The target was the protein ApaG from Pseudomonadota, with the sequence MSAGVRVEVHVKPEYAEVHSDPGNRRYLFIYHVSIYNAGTVSVQLLSRYWQISDADGRVEEVQGDGVVGQQPVIAAGQAFYYHSFCVLETPVGCMQGSYRMSRPDDGEVFDVPIAAFTLAVPGSLN

The starting binder was a nanobody, numbered sequentially along its chain: DVQLQESGGGLVQAGGSLRLSCAASGSIDYLFVMGWWRQAPGKEREFVARIDLFGEIELADSVKGRFTISIDSAENTLALQMNRLKPEDTAVYYCFAHSQEDYWGQGTQVTVSS

The two are predicted to dock like this:
């Protein structure tokens, strides 16, 4: 555990019905991310990793620098918000992953887990 | 893969206008976000403007009221209309596209003389 680091990640998904096309197995979701630095030192987001699974058992992995082109430095007691998108071929799926971050003052690198959350078209989990 | 090609950069006097374009080509499945970033000499790359697939626009505070971002989905072309240009707008402007992967253009130089 890196000294002075405590990062809390919260994700709120939503289904984007207008831009989805279920007849062609296209289910678009928005996921809103809040990254709160509850620690005592600044942290910088370097890269993201996502594991995306659907109801047919397909798994896709995503790895890339930043989040939507950004590598924010988040000061102690501050939060960074962004949103992005995920397309599934099924009305239900799951995302989980991690952010690779650093402490800018000494360059120490560490991972922050992102707990699994469900992507679901409203009513599909009845 | 997606390829991004910028155009429209050049030299302009302060107070003038330029229109940048970015053409997207290749395997274009889902471009969730397109936008513009810029980098001035000796500075880190900074956000300028973006538009998502819903048409929601975000502009950096430093360019609000002066720059307009738009997309022509029929041409897969992103545009940045830059008005009332200032010397501090001088930079290389990069086109950016976000899908599952991120793509960057090679950049186009904008120089604003005083």
């Amino acid at each position: 555990m890196s000294a002075g680091v405590r990062v809390e990640v919260h994700v709120k998904p939503e289904y984007a019905e207008v831009h989805s096309d279920p007849g062609n197995r296209r289910y678009l979701f928005i996921y809103h991310v809040s990254i709160y630095n509850a620690g005592t030192v600044s942290v910088q987001l370097l890269s993201r990793y996502w594991q995306i699974s659907d109801a047919d058992g397909r798994v896709e992995e995503v790895q890339g620098d930043g989040v939507v082109g950004q590598q924010p430095v988040i000061a102690a007691g501050q939060a960074f918000y962004y949103h992005s998108f995920c397309v599934l071929e099924t009305p239900v799926g799951c995302m989980q992953g991690s952010y690779r971050m650093s402490r800018p003052d000494d360059g120490e690198v560490f991972d922050v887990p992102i707990a699994a959350f469900t992507l679901a078209v409203p009513g599909s989990l009845n | 893969d997606v390829q991004l090609q910028e155009s429209g950069g050049g030299l302009v006097q302060a107070g003038g206008s330029l229109r940048l374009s970015c053409a997207a080509s290749g395997s274009i499945d889902y471009l969730f976000v397109m936008g513009w970033w810029r980098q001035a000499p000796g500075k880190e790359r900074e956000f300028v403007a973006r538009i998502d697939l819903f048409g929601e626009i975000e502009l950096a505070d430093s360019v609000k009221g002066r720059f307009t971002i738009s997309i022509d989905s029929a041409e897969n072309t992103l545009a940045l209309q830059m008005n009332r240009l200032k010397p501090e707008d001088t930079a290389v402007y990069y086109c950016f596209a976000h899908s599952q992967e991120d793509y960057w253009g090679q950049g186009t130089q904008v120089t604003v003389s005083s």

All structures, and all reported gains, losses and neutral effects, are computational estimates rather than measurements.

The first variant combined Tyr30→Trp in CDR1 with Asp102→Glu in CDR3. Tyr30 had rested against target Arg26 and Val87, and Asp102 had formed a salt bridge with target Arg48. Carrying both edits, the binder was predicted to interact far more weakly than its parent, the starting design. It could not be placed reliably on the target, and either enlarged side chain might have been responsible.

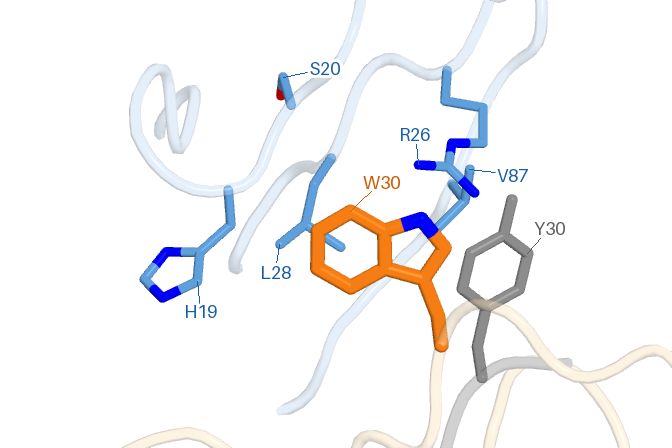
Tyr30→Trp near target Arg26, Leu28 and Val87, with the old side chain gray, the new one orange and target residues blue. The close-ups each come from a single predicted structure, whose polar contacts are dashed; the discussion ignores those that don't recur across predictions.

Phe32→Leu altered a CDR1 residue that lay against Phe85 and Val87 on a target strand. The computed effect on engagement was a large reduction. No dependable binding mode emerged, suggesting that leucine, although hydrophobic, could not replace the broad face of an aromatic ring.

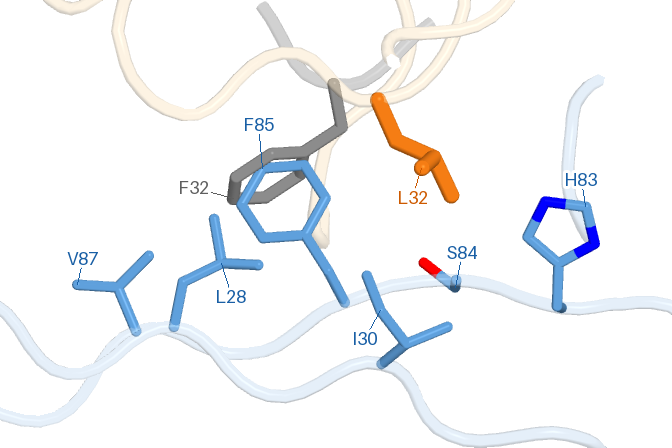
Phe32→Leu beside target Phe85 and Val87.

His98→Met replaced a CDR3 residue that touched target Val68 and hydrogen-bonded to target Ser84. Taken alone, this variant was expected to bind less tightly than the parent. Methionine only grazed target Ser84 and Phe85, while binder Val33 shifted from target Val68 to Phe85 and binder Phe54 left target Leu28. The lost hydrogen bond probably mattered.

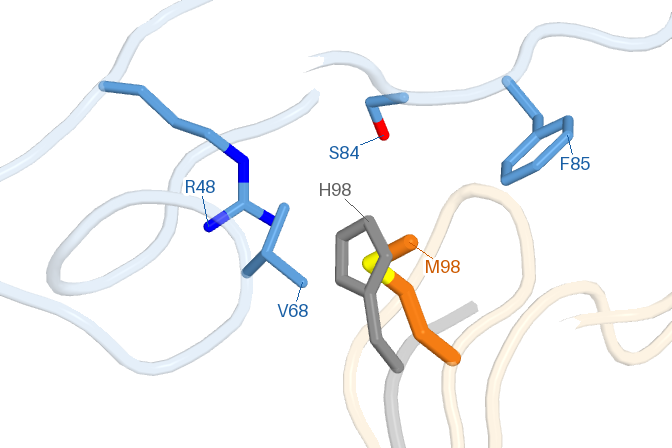
His98→Met near target Val68, Ser84 and Phe85.

Tyr30→Glu was paired with Arg50→Glu in CDR2. The tyrosine had contacted target Arg26 and Val87, whereas the arginine had merely brushed target Val68 and Gln70. The estimate was that the pair greatly weakened binding. Neither glutamate held a lasting contact, so the opposite charge of target Arg26 apparently offered no compensation, and binder Val33 and Asp52 also lost their packing.

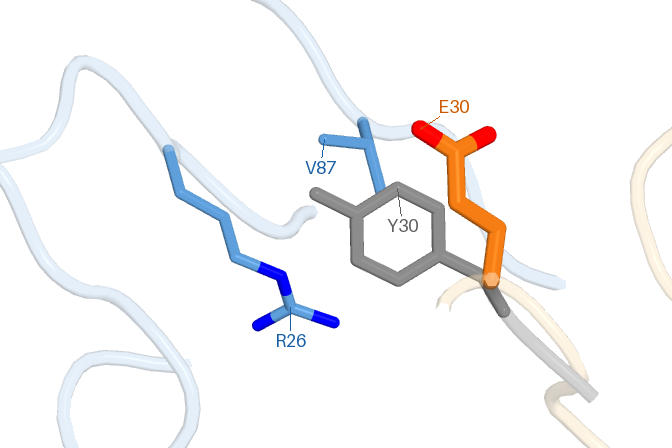
Tyr30→Glu beside target Arg26 and Val87.

Phe96→Val shortened a CDR3 residue that covered Val68 and Gly69 in a target loop. This variant bound far less tightly than the parent in the prediction. Its position on the target was uncertain; valine was probably too small to cover the backbone exposed at glycine.

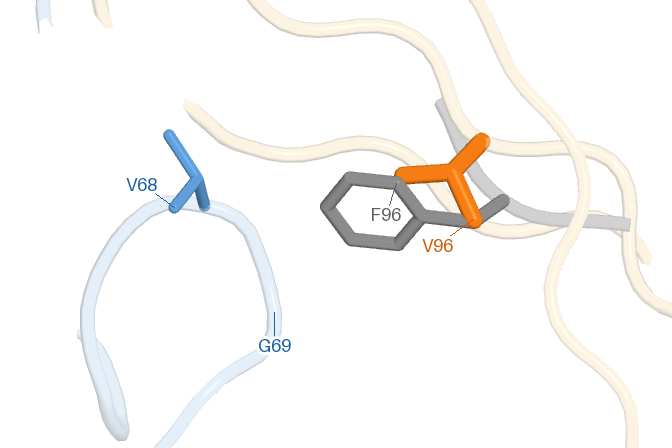
Phe96→Val near target Val68 and Gly69.

Asp102→Glu was then made by itself, lengthening the salt-bridge partner of target Arg48. The modelled interaction was far weaker than the parent's. Again no reliable complex formed, so this edit could alone account for the first variant's result. Since the charge was preserved, side-chain geometry seemed important.

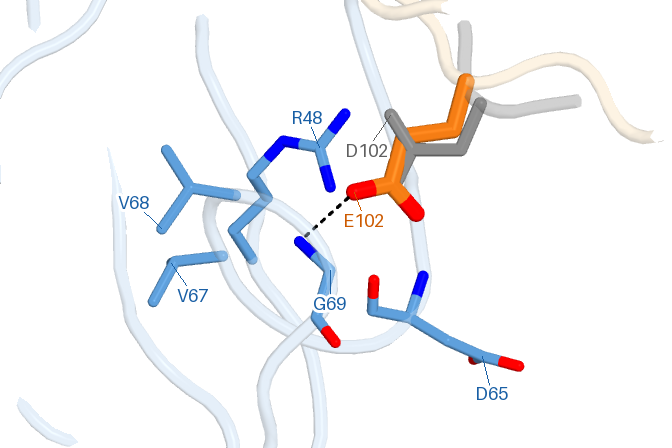
Asp102→Glu near target Arg48, Asp65 and Val68.

Asp52→Gly and Phe54→Tyr both fell in CDR2. Asp52 had leaned on target Phe85, and Phe54 on target His19, Leu28, Ile30 and Phe85. Predicted engagement was sharply reduced. Glycine made no stable contact, tyrosine kept only target His19 and Ile30, and binder Leu53 lost target Phe85. Added flexibility or the new hydroxyl may have displaced the loop.

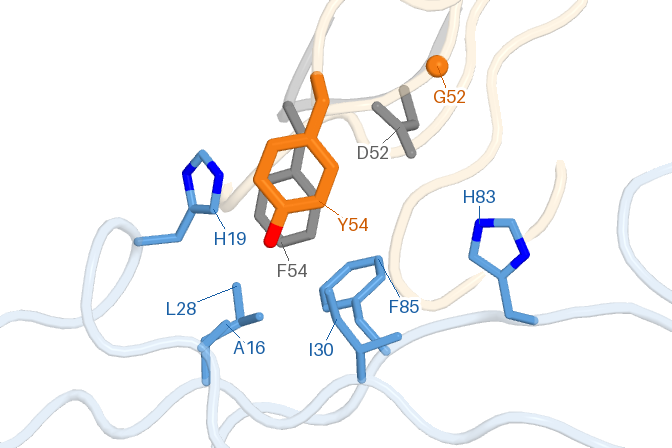
Phe54→Tyr and Asp52→Gly near target His19, Ile30, His83 and Phe85.

Phe54→Gly removed the same ring from its largely hydrophobic patch. On its own, the edit was expected to loosen binding. Glycine scarcely reached target His19, and a new hydrogen bond from binder Asp52 to target His83 apparently did not repay the lost packing.

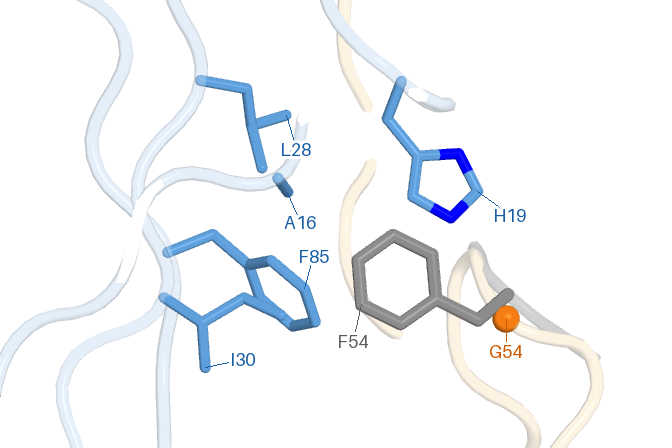
Phe54→Gly near target His19, Leu28, Ile30 and Phe85.

Phe32→Val returned to the binder's contact with target Phe85 and Val87. The calculation suggested that it weakened binding severely. As with leucine, no trustworthy placement was found, consistent with a need for an aromatic ring.

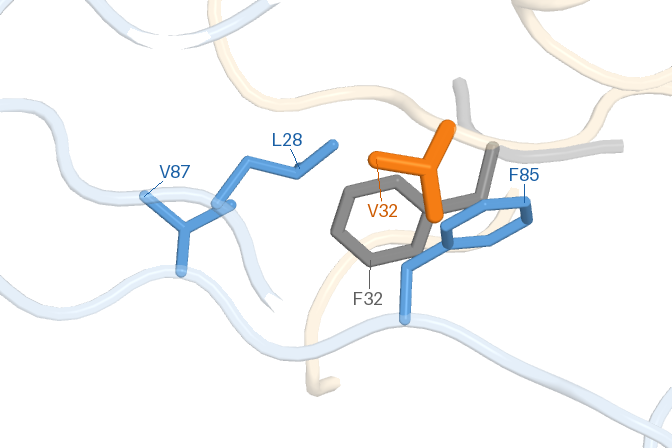
Phe32→Val beside target Leu28, Phe85 and Val87.

Tyr30→Arg and Asp102→Val changed the residues facing target Arg26 and Arg48, respectively. The variant was predicted to bind much less tightly than the parent. Its orientation remained unresolved. Like charges near target Arg26 and removal of the salt bridge were both plausible causes.

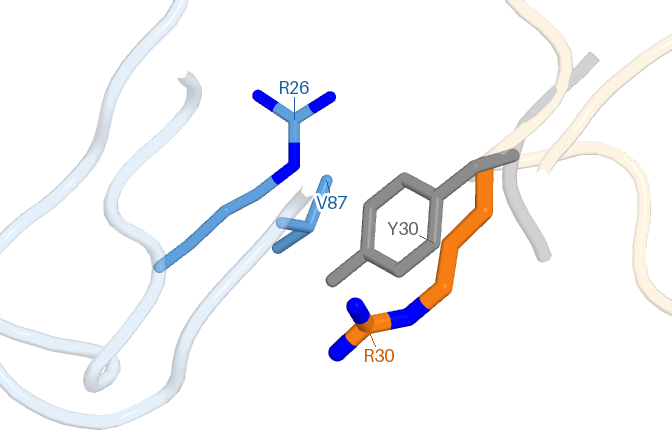
Tyr30→Arg beside target Arg26 and Val87.

Phe96→Ile was combined with Glu101→Gln in CDR3. Phe96 had covered target Val68 and Gly69, while Glu101 had hardly met target Arg48. With these edits, the computed interaction was far weaker than the parent's. Isoleucine found no steady partner, glutamine skimmed target Glu60, Glu61 and Val62, and binder His98 lost its hydrogen bond. The earlier valine result pointed to the missing ring as a likely cause.

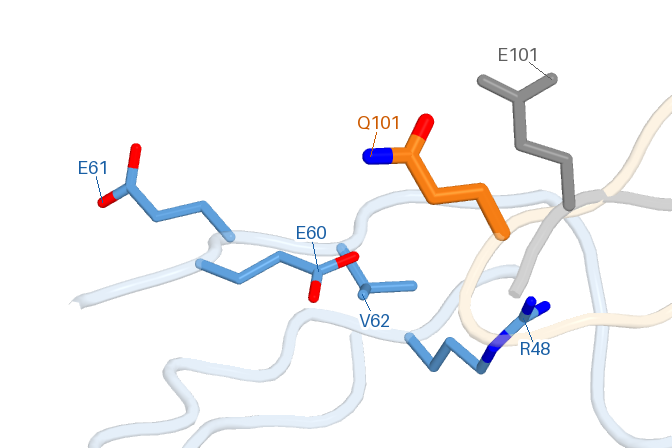
Glu101→Gln near target Arg48, Glu60, Glu61 and Val62.

Val33→Ile added a methylene to a CDR1 residue that touched target Val68. Predicted engagement improved, and this variant became the parent. Isoleucine reached both target Val68 and Phe85, probably filling space between the loop and the strand. Binder Asp52 gained a hydrogen bond to target His83, although binder Phe54 left target Leu28.

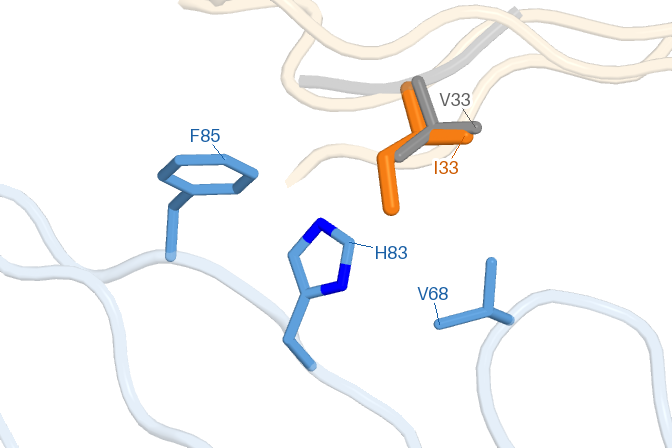
Val33→Ile near target Val68, His83 and Phe85.

Phe54→Val was paired with Gln100→Arg in CDR3. In the new parent, Phe54 touched target Ala16, His19, Ile30 and Phe85; Gln100 made a backbone hydrogen bond to target Arg48, hydrogen-bonded to Glu60 and lay against Val62. Together, the edits were expected to bind about as tightly as the parent, which was retained. Valine kept target His19 and Phe85, and arginine formed a salt bridge with target Glu60, perhaps offsetting the reduced packing.

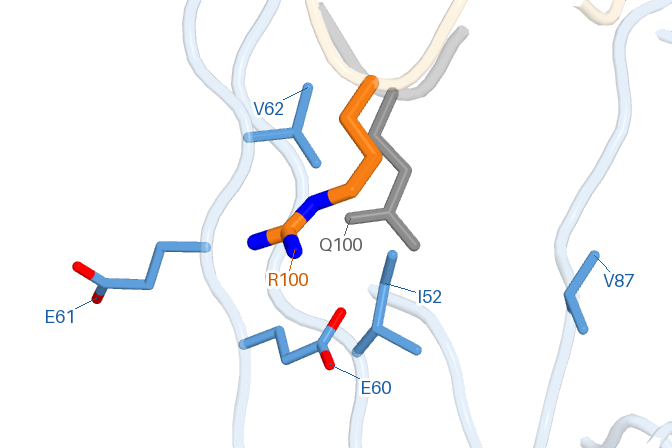
Gln100→Arg near target Ile52, Glu60 and Val62.

Phe32→Tyr was next combined with Gln100→Arg, altering the ring on target Phe85 and Val87 and the amide beside target Glu60. The estimate was that they strengthened binding, and both were carried into the parent. Tyrosine stayed on target Phe85 and hydrogen-bonded to the Val87 backbone. Arginine kept the backbone bond to target Arg48, packed against Ile52 and Glu60, formed a salt bridge with Glu60 and also bonded to the Val87 backbone. Added polar contacts with the ring preserved plausibly explained the gain, though neither edit was tested alone.

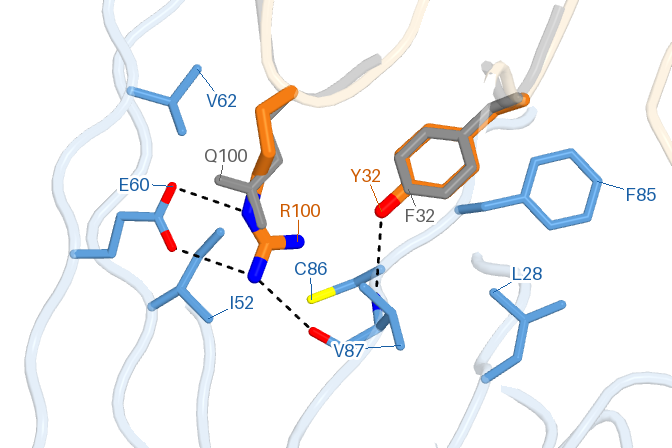
Gln100→Arg and Phe32→Tyr near target Ile52, Glu60, Phe85 and Val87.

Leu53→Val and Phe54→Val trimmed CDR2, where Leu53 had touched target His19, Leu28 and Phe85, and Phe54 target Ala16, His19, Ile30 and Phe85. The variant bound about as tightly as the parent in the prediction and was not adopted. Both valines retained target Phe85, with Val53 also on Leu28 and Val54 on His19. Smaller hydrophobic groups seemed adequate here, perhaps helped by new packing of binder Tyr32 on target Cys86 and Val87.

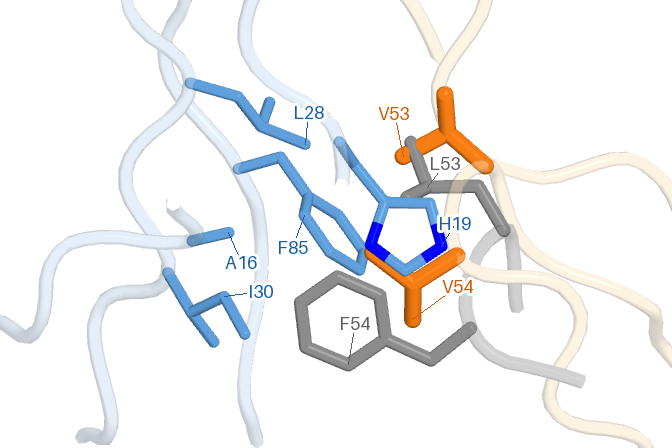
Phe54→Val and Leu53→Val near target His19, Leu28, Ile30 and Phe85.

Arg50→Asn and Asp52→Asn neutralized CDR2 charges. Arg50 had brushed target Val68 and Gln70, and Asp52 had bonded to target His83 and rested on Phe85. The modelled interaction roughly matched that of the parent, which stayed in place. Asn50 remained marginal and Asn52 preserved the aspartate's contacts, suggesting that hydrogen bonding mattered more than charge at position 52.

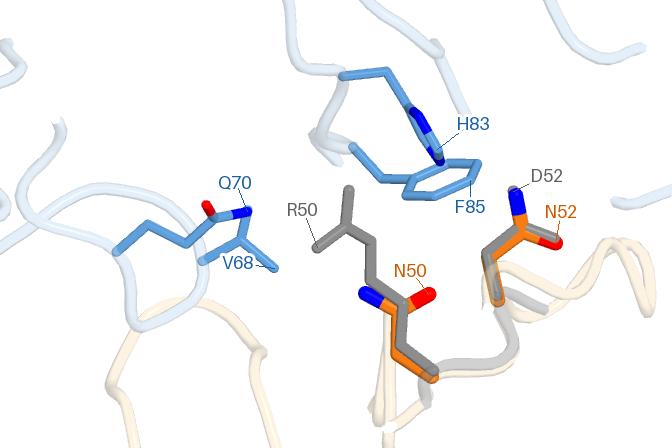
Asp52→Asn and Arg50→Asn near target Val68, Gln70, His83 and Phe85.

Phe54→Met and Asp102→Tyr replaced the ring beside target His19 and Ile30 and the partner of target Arg48. Computed engagement fell steeply. Methionine kept most of the ring's contacts. Tyrosine packed on target Arg48, Val67 and Val68 and bonded to the Val68 backbone, but binder His98 and Arg100 each lost a contact. Given the tolerance of valine at position 54, losing the salt bridge was the likelier cause.

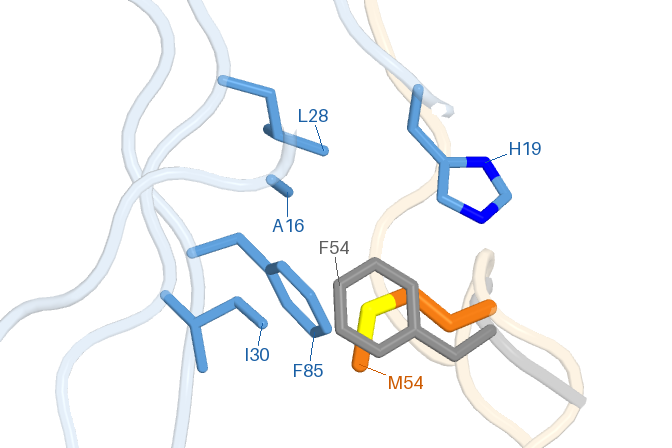
Phe54→Met near target His19, Ile30 and Phe85.

Tyr32→Thr changed the residue that lay on target Phe85 and bonded to the Val87 backbone. Taken alone, it was expected to bind far less tightly than the parent. Threonine still touched target Phe85 but lost the hydrogen bond, and binder Tyr30 separated from target Arg26. A hydroxyl apparently could not serve without the ring's reach and bulk.

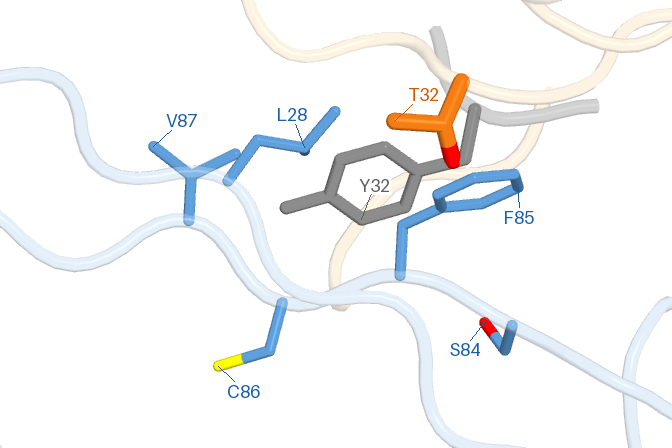
Tyr32→Thr near target Phe85, Cys86 and Val87.

The best design therefore carried Phe32→Tyr, Val33→Ile and Gln100→Arg, and was predicted to bind far better than the start, with a confidently modelled interface. Its sequence was DVQLQESGGGLVQAGGSLRLSCAASGSIDYLYIMGWWRQAPGKEREFVARIDLFGEIELADSVKGRFTISIDSAENTLALQMNRLKPEDTAVYYCFAHSREDYWGQGTQVTVSS

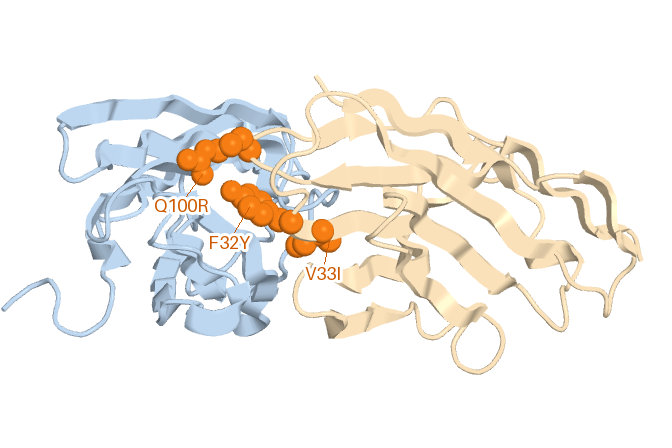
The final complex, with the target pale blue, the binder pale orange and side chains differing from the start as orange spheres.

Overall, the predictions favored hydrophobic cover of target Phe85 and the Val68–Gly69 loop, through an aromatic residue at binder position 32, isoleucine at 33 and phenylalanine at 96. Around this core they favored well-placed polar groups: aspartate at 102 for target Arg48, histidine at 98 for target Ser84, aspartate or asparagine at 52 for target His83 and, as a pair, Tyr32 and Arg100 for the target Val87 backbone and Glu60. Binder positions 53 and 54 accepted smaller hydrophobic residues against target His19, Leu28 and Phe85. Tyr30 appeared worth keeping beside target Arg26, although it was never changed alone. The predictions disfavored non-aromatic residues at 32 or 96, glycine at 54, methionine at 98 and every replacement tried for Asp102, even glutamate.